# Reading an Antibody Interface on a DUF3828 Domain Protein

The most distinctive residue of this site is an arginine on a target helix. It is positively charged, long enough to be packed against, and sits right beside a glutamate, so a binder meets both charges almost at once. The target is a DUF3828 domain-containing protein from Siccibacter, and the binder is an antibody Fv with a heavy chain (HC) and a light chain (LC).

Target sequence: MIRISYLLLLLPTSVMATSGNKEPQQTAVEFNHWYLSQVELNIEPNYTSREMKKYVTTATREKLQRITDQEQQSGDALYDADYFIKSQYVDDDWSEKVTVLSADRDPVCLTVKIAFGAKQAHVVADCMVFENGLWKIESVTNIK

Starting binder sequence: VH: EVQLQESGAELMKPGASVKISCKATGYDDYPLDIEWIKQRPGHSLEWIGEIHVFTGITYYNEKVKGKVTFTADASSNTAYMQLSSLTSEDSAVYYCARKHDGFDYWGQGTTLTVSS VL: DIELTQSPATLSVTPGDSVSLSCRASQSVSRYIHWYQQKSHESPRLLIKYASFLQSGIPSRFSGSGSGTDFTLSINSVETEDFGVYFCQQSKGDITTFGGGTKLDIK

Numbering runs sequentially along each chain. All structures and outcomes here are computed, not measured.

The arginine is target Arg50 and its neighbor is target Glu51. In the starting design, HC Glu50 forms a salt bridge with Arg50, HC Tyr59 packs on it, and HC Lys99 pairs with Glu51. Elsewhere, HC CDR1 lies along target Glu30, His33 and Trp34, while HC CDR3 and the light chain cover target Gln38, Leu41 and Ile43. Each candidate below is compared with the reference, the best design so far.

## HC Y27N

Tyr27, in HC CDR1, makes only slight contact with target Ile2 and Ile4. The change replaces its aromatic ring with a small, polar side chain.

In silico, the candidate performs on par with the reference, which stays. Asn27 has no lasting contact with the target, and the pose shifts. The likely reading is that so light a contact had little to lose.

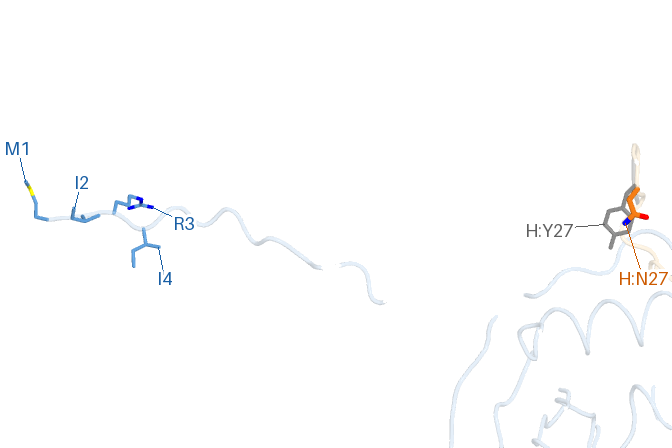
HC Y27N near target Ile2 and Ile4, with the old side chain in gray, the new one in orange and the target's residues in blue. Each close-up shows one of several predicted models, with close polar atoms joined by dashes; the text counts only contacts that most of the models share.

## HC Y59V

Tyr59, in HC CDR2, packs on target Arg50. Valine is nonpolar too, but smaller and without a ring.

This candidate underperforms the reference in silico, so Tyr59 is kept. Val59 still packs on Arg50; probably the smaller side chain covers the arginine less well.

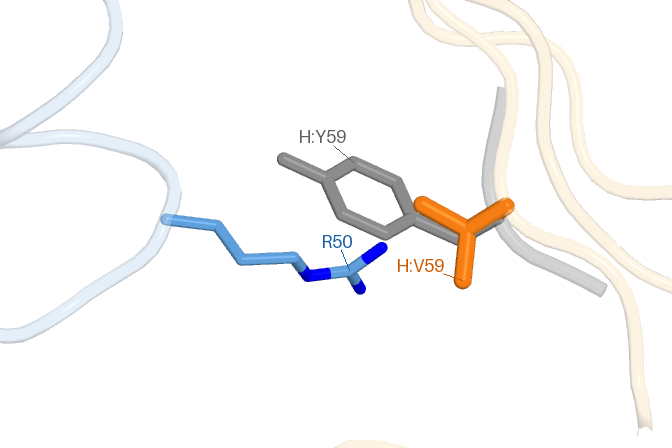
HC Y59V against target Arg50.

## HC P31A with LC K92Y

Two changes come together. In HC CDR1, Pro31 packs on target Glu30 and becomes alanine. In LC CDR3, Lys92 has no lasting target contact and becomes tyrosine.

The pair outperforms the reference in silico, and both changes carry forward. Ala31 still packs on Glu30. Tyr92 now packs on target Asn46, and its backbone hydrogen bonds to the same residue, while the pose shifts. The new light-chain contact may contribute to the gain, but the pair doesn't show which change matters.

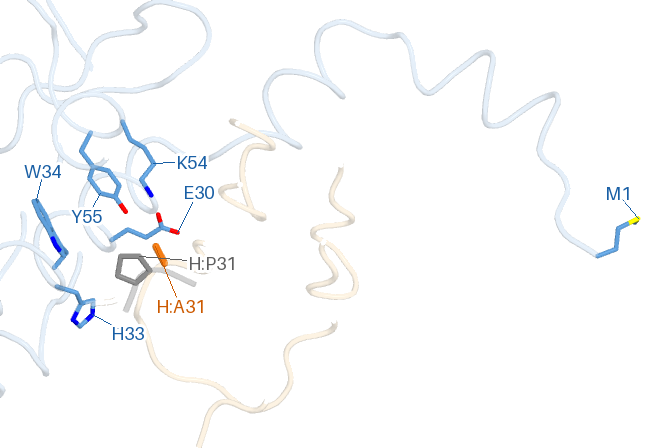
HC P31A beside target Glu30, His33 and Trp34.

## HC E35K with LC Y92L

Glu35, in HC CDR1, forms a salt bridge with target Arg50; the change to lysine reverses its charge. In LC CDR3, Tyr92, with its packing and backbone hydrogen bond at target Asn46, becomes leucine.

The candidate underperforms by a wide margin in silico, and the reference stands. The model settles on no reliable pose, so there are no new contacts to interpret. A lysine facing Arg50 would be expected to repel it, which may explain much of the loss, though the leucine can't be cleared of a share.

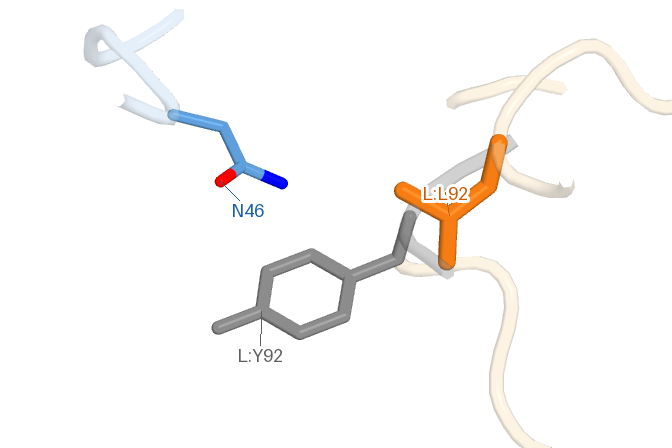
LC Y92L near target Asn46.

## LC Y50E

Tyr50, in LC CDR2, hydrogen bonds to target Gln38 and packs on Gln38, Leu41 and Ile43. The change puts a negative charge in place of its aromatic ring.

In silico, the candidate falls far behind the reference, which is retained. Glu50 of the light chain keeps no steady target contact, and the binder adopts a different pose. A charged side chain is probably a poor partner for nonpolar Leu41 and Ile43.

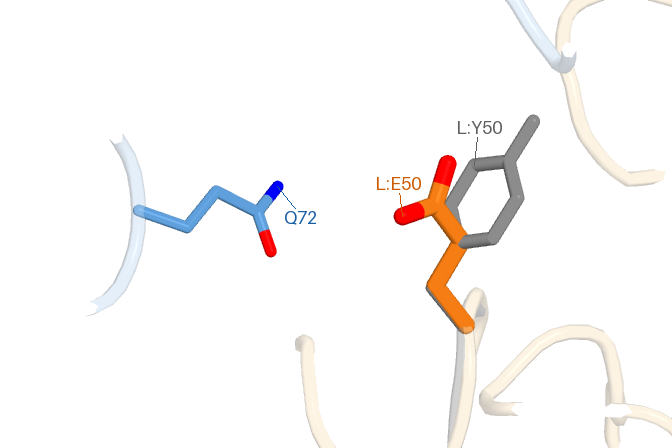
LC Y50E, with the old binder laid onto the new pose and target Gln72 drawn.

## HC A31M

The reference has Ala31 in HC CDR1, packing on target Glu30. Methionine is longer and more flexible.

The longer side chain underperforms in silico, and Ala31 remains. Met31 makes only slight contact with Glu30. Its extra length may simply be hard to accommodate here.

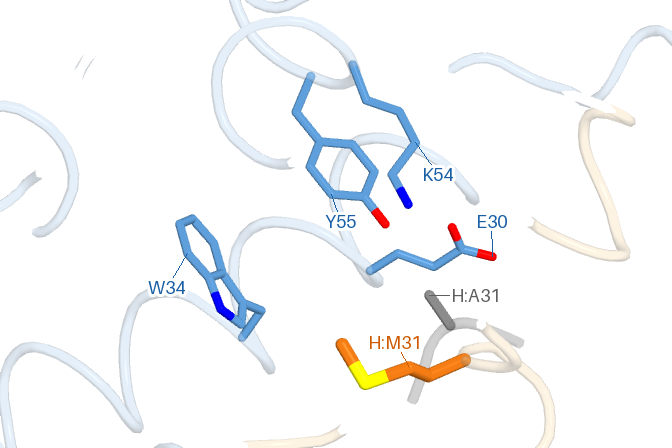
HC A31M near target Glu30, Trp34 and Tyr55.

## HC D101H

Asp101, in HC CDR3, hydrogen bonds to target Ser37 and Gln38. Histidine replaces its acid group with an aromatic ring that can still hydrogen bond.

The candidate outperforms the reference in silico and becomes the new one. The His101 side chain hydrogen bonds to the backbone of target Trp34 and packs on Trp34, Ser37 and Gln38. LC Tyr32 also gains a hydrogen bond to Gln38. The likely benefit is the larger surface of the ring, which adds packing without giving up polarity.

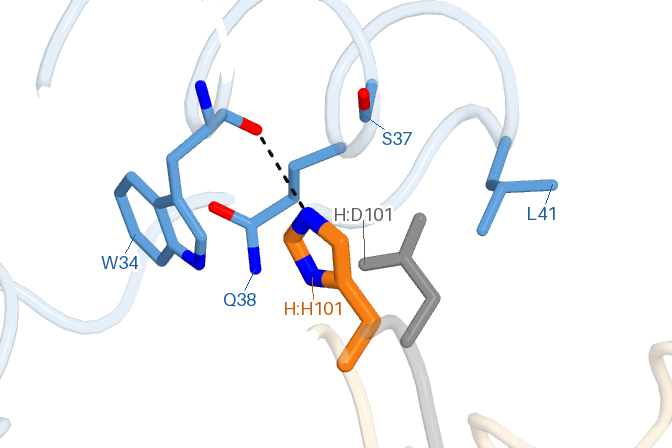
HC D101H among target Trp34, Ser37 and Gln38.

## LC Y32F

Tyr32, in LC CDR1, packs on target Ile43 and Asn46. Its side chain hydrogen bonds to Gln38 and to the backbone of Glu44 and Asn46. Phenylalanine keeps the ring but drops the hydroxyl.

Here the candidate underperforms in silico, and Tyr32 stays. Phe32 preserves the packing on Ile43 and Asn46 but makes none of the hydrogen bonds. Since the hydroxyl is all that was removed, its lost bonds are the probable cause.

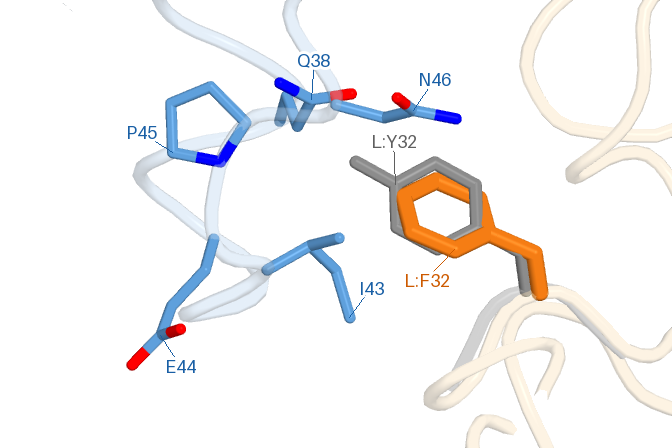
LC Y32F beside target Gln38, Ile43, Glu44 and Asn46.

## HC H100F

His100, in HC CDR3, packs on target Trp34. The change exchanges it for a larger, nonpolar aromatic residue.

In silico, this candidate outperforms the reference, and Phe100 carries forward. It packs on target His33, Trp34 and Ser37. In exchange, HC His101 no longer packs on Ser37, and LC Arg31 loses a hydrogen bond to the backbone of Asn42. Broader aromatic packing plausibly outweighs those losses.

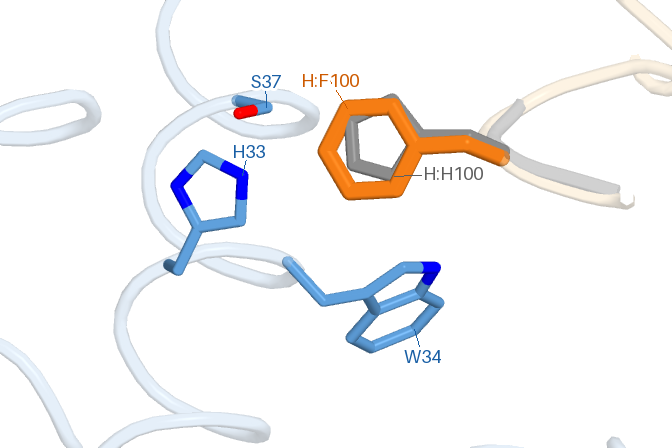
HC H100F over target His33, Trp34 and Ser37.

## LC D94N

Asp94, in LC CDR3, forms a salt bridge with target Lys53, and its backbone hydrogen bonds to Arg50. Asparagine is similar in size but uncharged.

The two designs are level in silico, and the reference is unchanged. Asn94 keeps the backbone bond to Arg50 and loses the salt bridge. That charge pair appears to add little to the prediction.

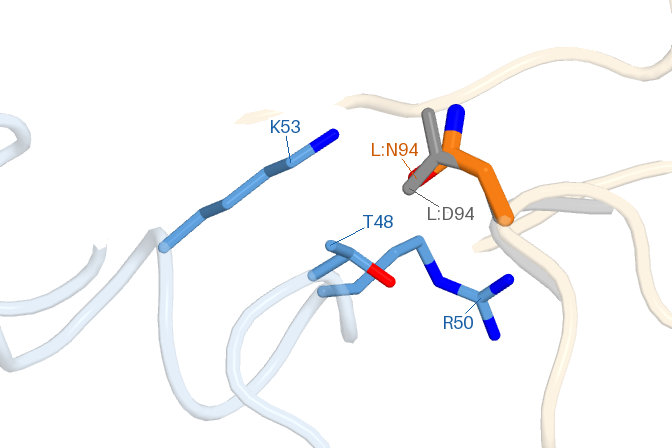
LC D94N near target Arg50 and Lys53.

## HC Y59F

Tyr59, in HC CDR2, packs on target Arg50. This change keeps the ring and removes only the hydroxyl.

The candidate matches the reference in silico and is not adopted. Phe59 packs on Arg50 as before, although HC Tyr30 loses a hydrogen bond to the backbone of Glu96. Set beside Y59V, this suggests that the ring matters here and the hydroxyl hardly does.

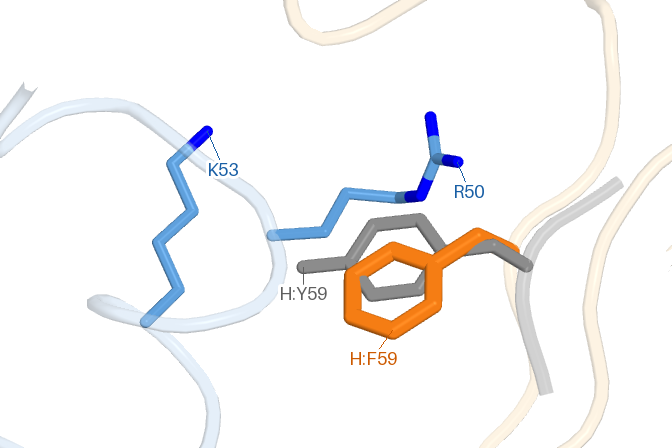
HC Y59F against target Arg50.

## HC H101T

His101, in HC CDR3, packs on target Trp34 and Gln38, and its side chain hydrogen bonds to the backbone of Trp34. Threonine is polar but smaller and has no ring.

The candidate underperforms in silico, so His101 is kept. Thr101 only grazes Ser37 and Gln38. LC Arg31 gains a hydrogen bond to the backbone of Asn42 and LC Tyr50 packs on Gln38, but LC Tyr32 loses its hydrogen bond to Gln38. Threonine is probably too small to replace the contacts at Trp34.

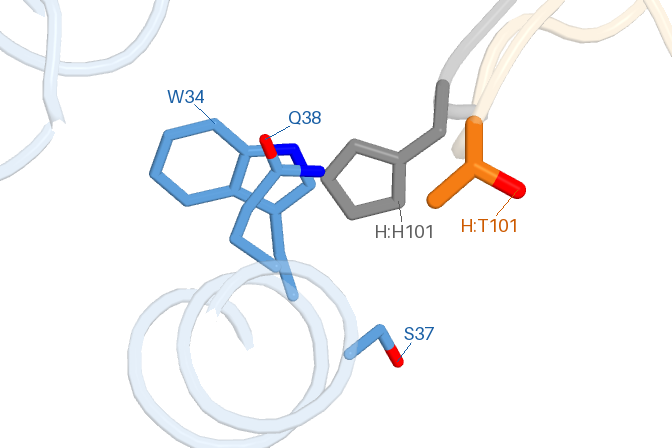
HC H101T near target Trp34, Ser37 and Gln38.

## HC F54E with LC F53H

Phe54, in HC CDR2, packs on target Gly20 and shares a backbone-to-backbone hydrogen bond with Asn21; it becomes glutamate. Phe53, in LC CDR2, packs on target Leu41 and becomes histidine.

Together they perform on par with the reference in silico, and neither is adopted. HC Glu54 packs on Lys22 but sits near Glu30, a like charge. LC His53 still packs on Leu41 and adds a side-chain hydrogen bond to its backbone. HC Tyr30 loses its bond to the backbone of Glu96. Gains and costs may cancel, but the pair can't show how they divide.

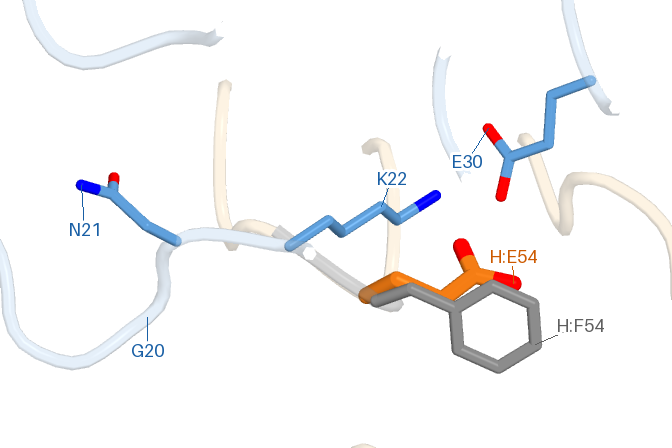
HC F54E near target Gly20, Asn21, Lys22 and Glu30.

## HC K99R with HC H101I

Both changes are in HC CDR3. Lys99 forms a salt bridge with target Glu51 while lying close to Arg50, a like charge; it becomes arginine. His101, with its packing on Trp34 and Gln38 and its hydrogen bond to the Trp34 backbone, becomes isoleucine.

The pair underperforms in silico, and the reference holds. Arg99 keeps the salt bridge and packs on Arg50, while Ile101 packs only on Ser37. The pose shifts: HC Glu35 and HC Trp47 lose their contacts with Arg50, and HC His52 no longer packs on Lys54. LC Tyr50 gains packing on Gln38, and LC Asp94 on Lys53. Losing the histidine's contacts is a likely factor, but the share due to K99R remains open.

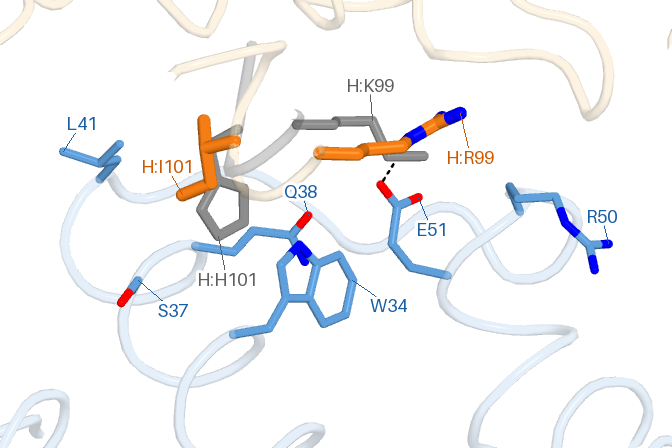
HC K99R and HC H101I among target Trp34, Gln38, Arg50 and Glu51.

## HC T55S

Thr55, in HC CDR2, lightly touches target Lys22 and Leu134. Serine is slightly smaller and keeps the hydroxyl.

In silico, the candidate equals the reference, which stays. Ser55 lightly touches Ser19 and Leu134. A small change at a weak contact would be expected to matter little.

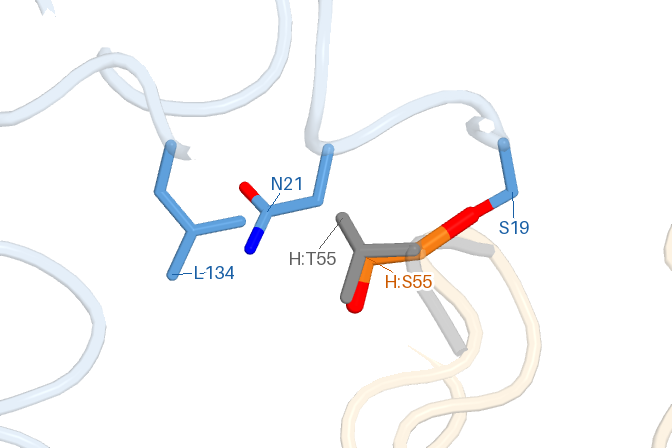
HC T55S near target Ser19, Asn21 and Leu134.

## LC Y92F

Tyr92, in LC CDR3, packs on target Asn46 and hydrogen bonds to it through its backbone. Phenylalanine removes only the side-chain hydroxyl.

The candidate draws level with the reference in silico, and Tyr92 remains. Phe92 makes the same contacts, so the hydroxyl seems to be dispensable here.

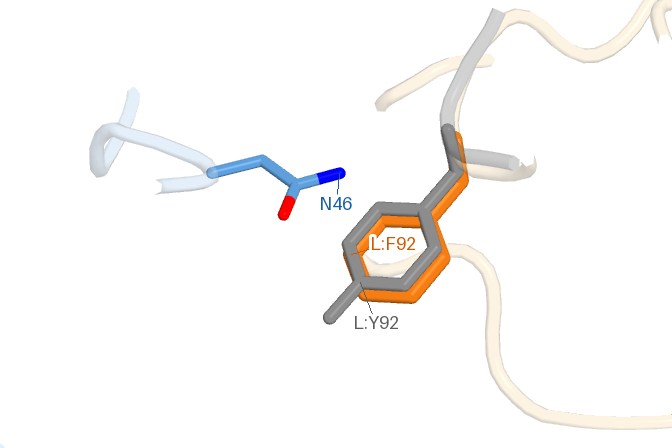
LC Y92F beside target Asn46.

## The best design

The best design carries HC P31A, HC H100F, HC D101H and LC K92Y. It outperforms the starting design by a wide margin in silico, and its interface is modelled with confidence.

Best binder sequence: VH: EVQLQESGAELMKPGASVKISCKATGYDDYALDIEWIKQRPGHSLEWIGEIHVFTGITYYNEKVKGKVTFTADASSNTAYMQLSSLTSEDSAVYYCARKFHGFDYWGQGTTLTVSS VL: DIELTQSPATLSVTPGDSVSLSCRASQSVSRYIHWYQQKSHESPRLLIKYASFLQSGIPSRFSGSGSGTDFTLSINSVETEDFGVYFCQQSYGDITTFGGGTKLDIK

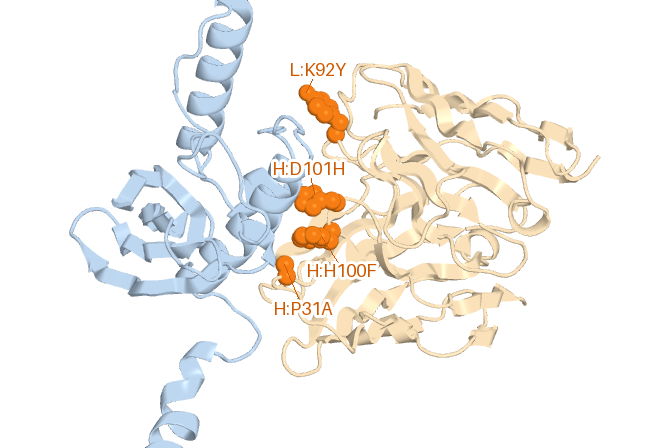
The whole complex, with the target in pale blue, the binder in pale orange and the side chains that differ from the start as orange spheres.

## What this target wants from a binder

The predictions favor an aromatic side chain at HC 59 to pack on target Arg50; tyrosine and phenylalanine serve equally, valine less well. HC Glu35 and HC Glu50 both pair with Arg50. Reversing the charge at HC 35 looks risky, though that evidence comes from a paired change.

Around target Trp34, they favor a large nonpolar ring at HC 100 and histidine at HC 101. Aspartate and threonine do less well at HC 101, and isoleucine probably does too, though it was tried only alongside K99R. At HC 31, near target Glu30, alanine is preferred to methionine; its advantage over proline is not isolated.

On the light chain, Tyr32 needs its hydroxyl as well as its ring. At LC 50, tyrosine suits target Gln38, Leu41 and Ile43, and glutamate should be avoided. At LC 92, tyrosine and phenylalanine work equally well beside target Asn46, while leucine remains unresolved.

HC 27, HC 55 and LC 94 tolerate the changes tried, which makes them reasonable places to vary for other purposes.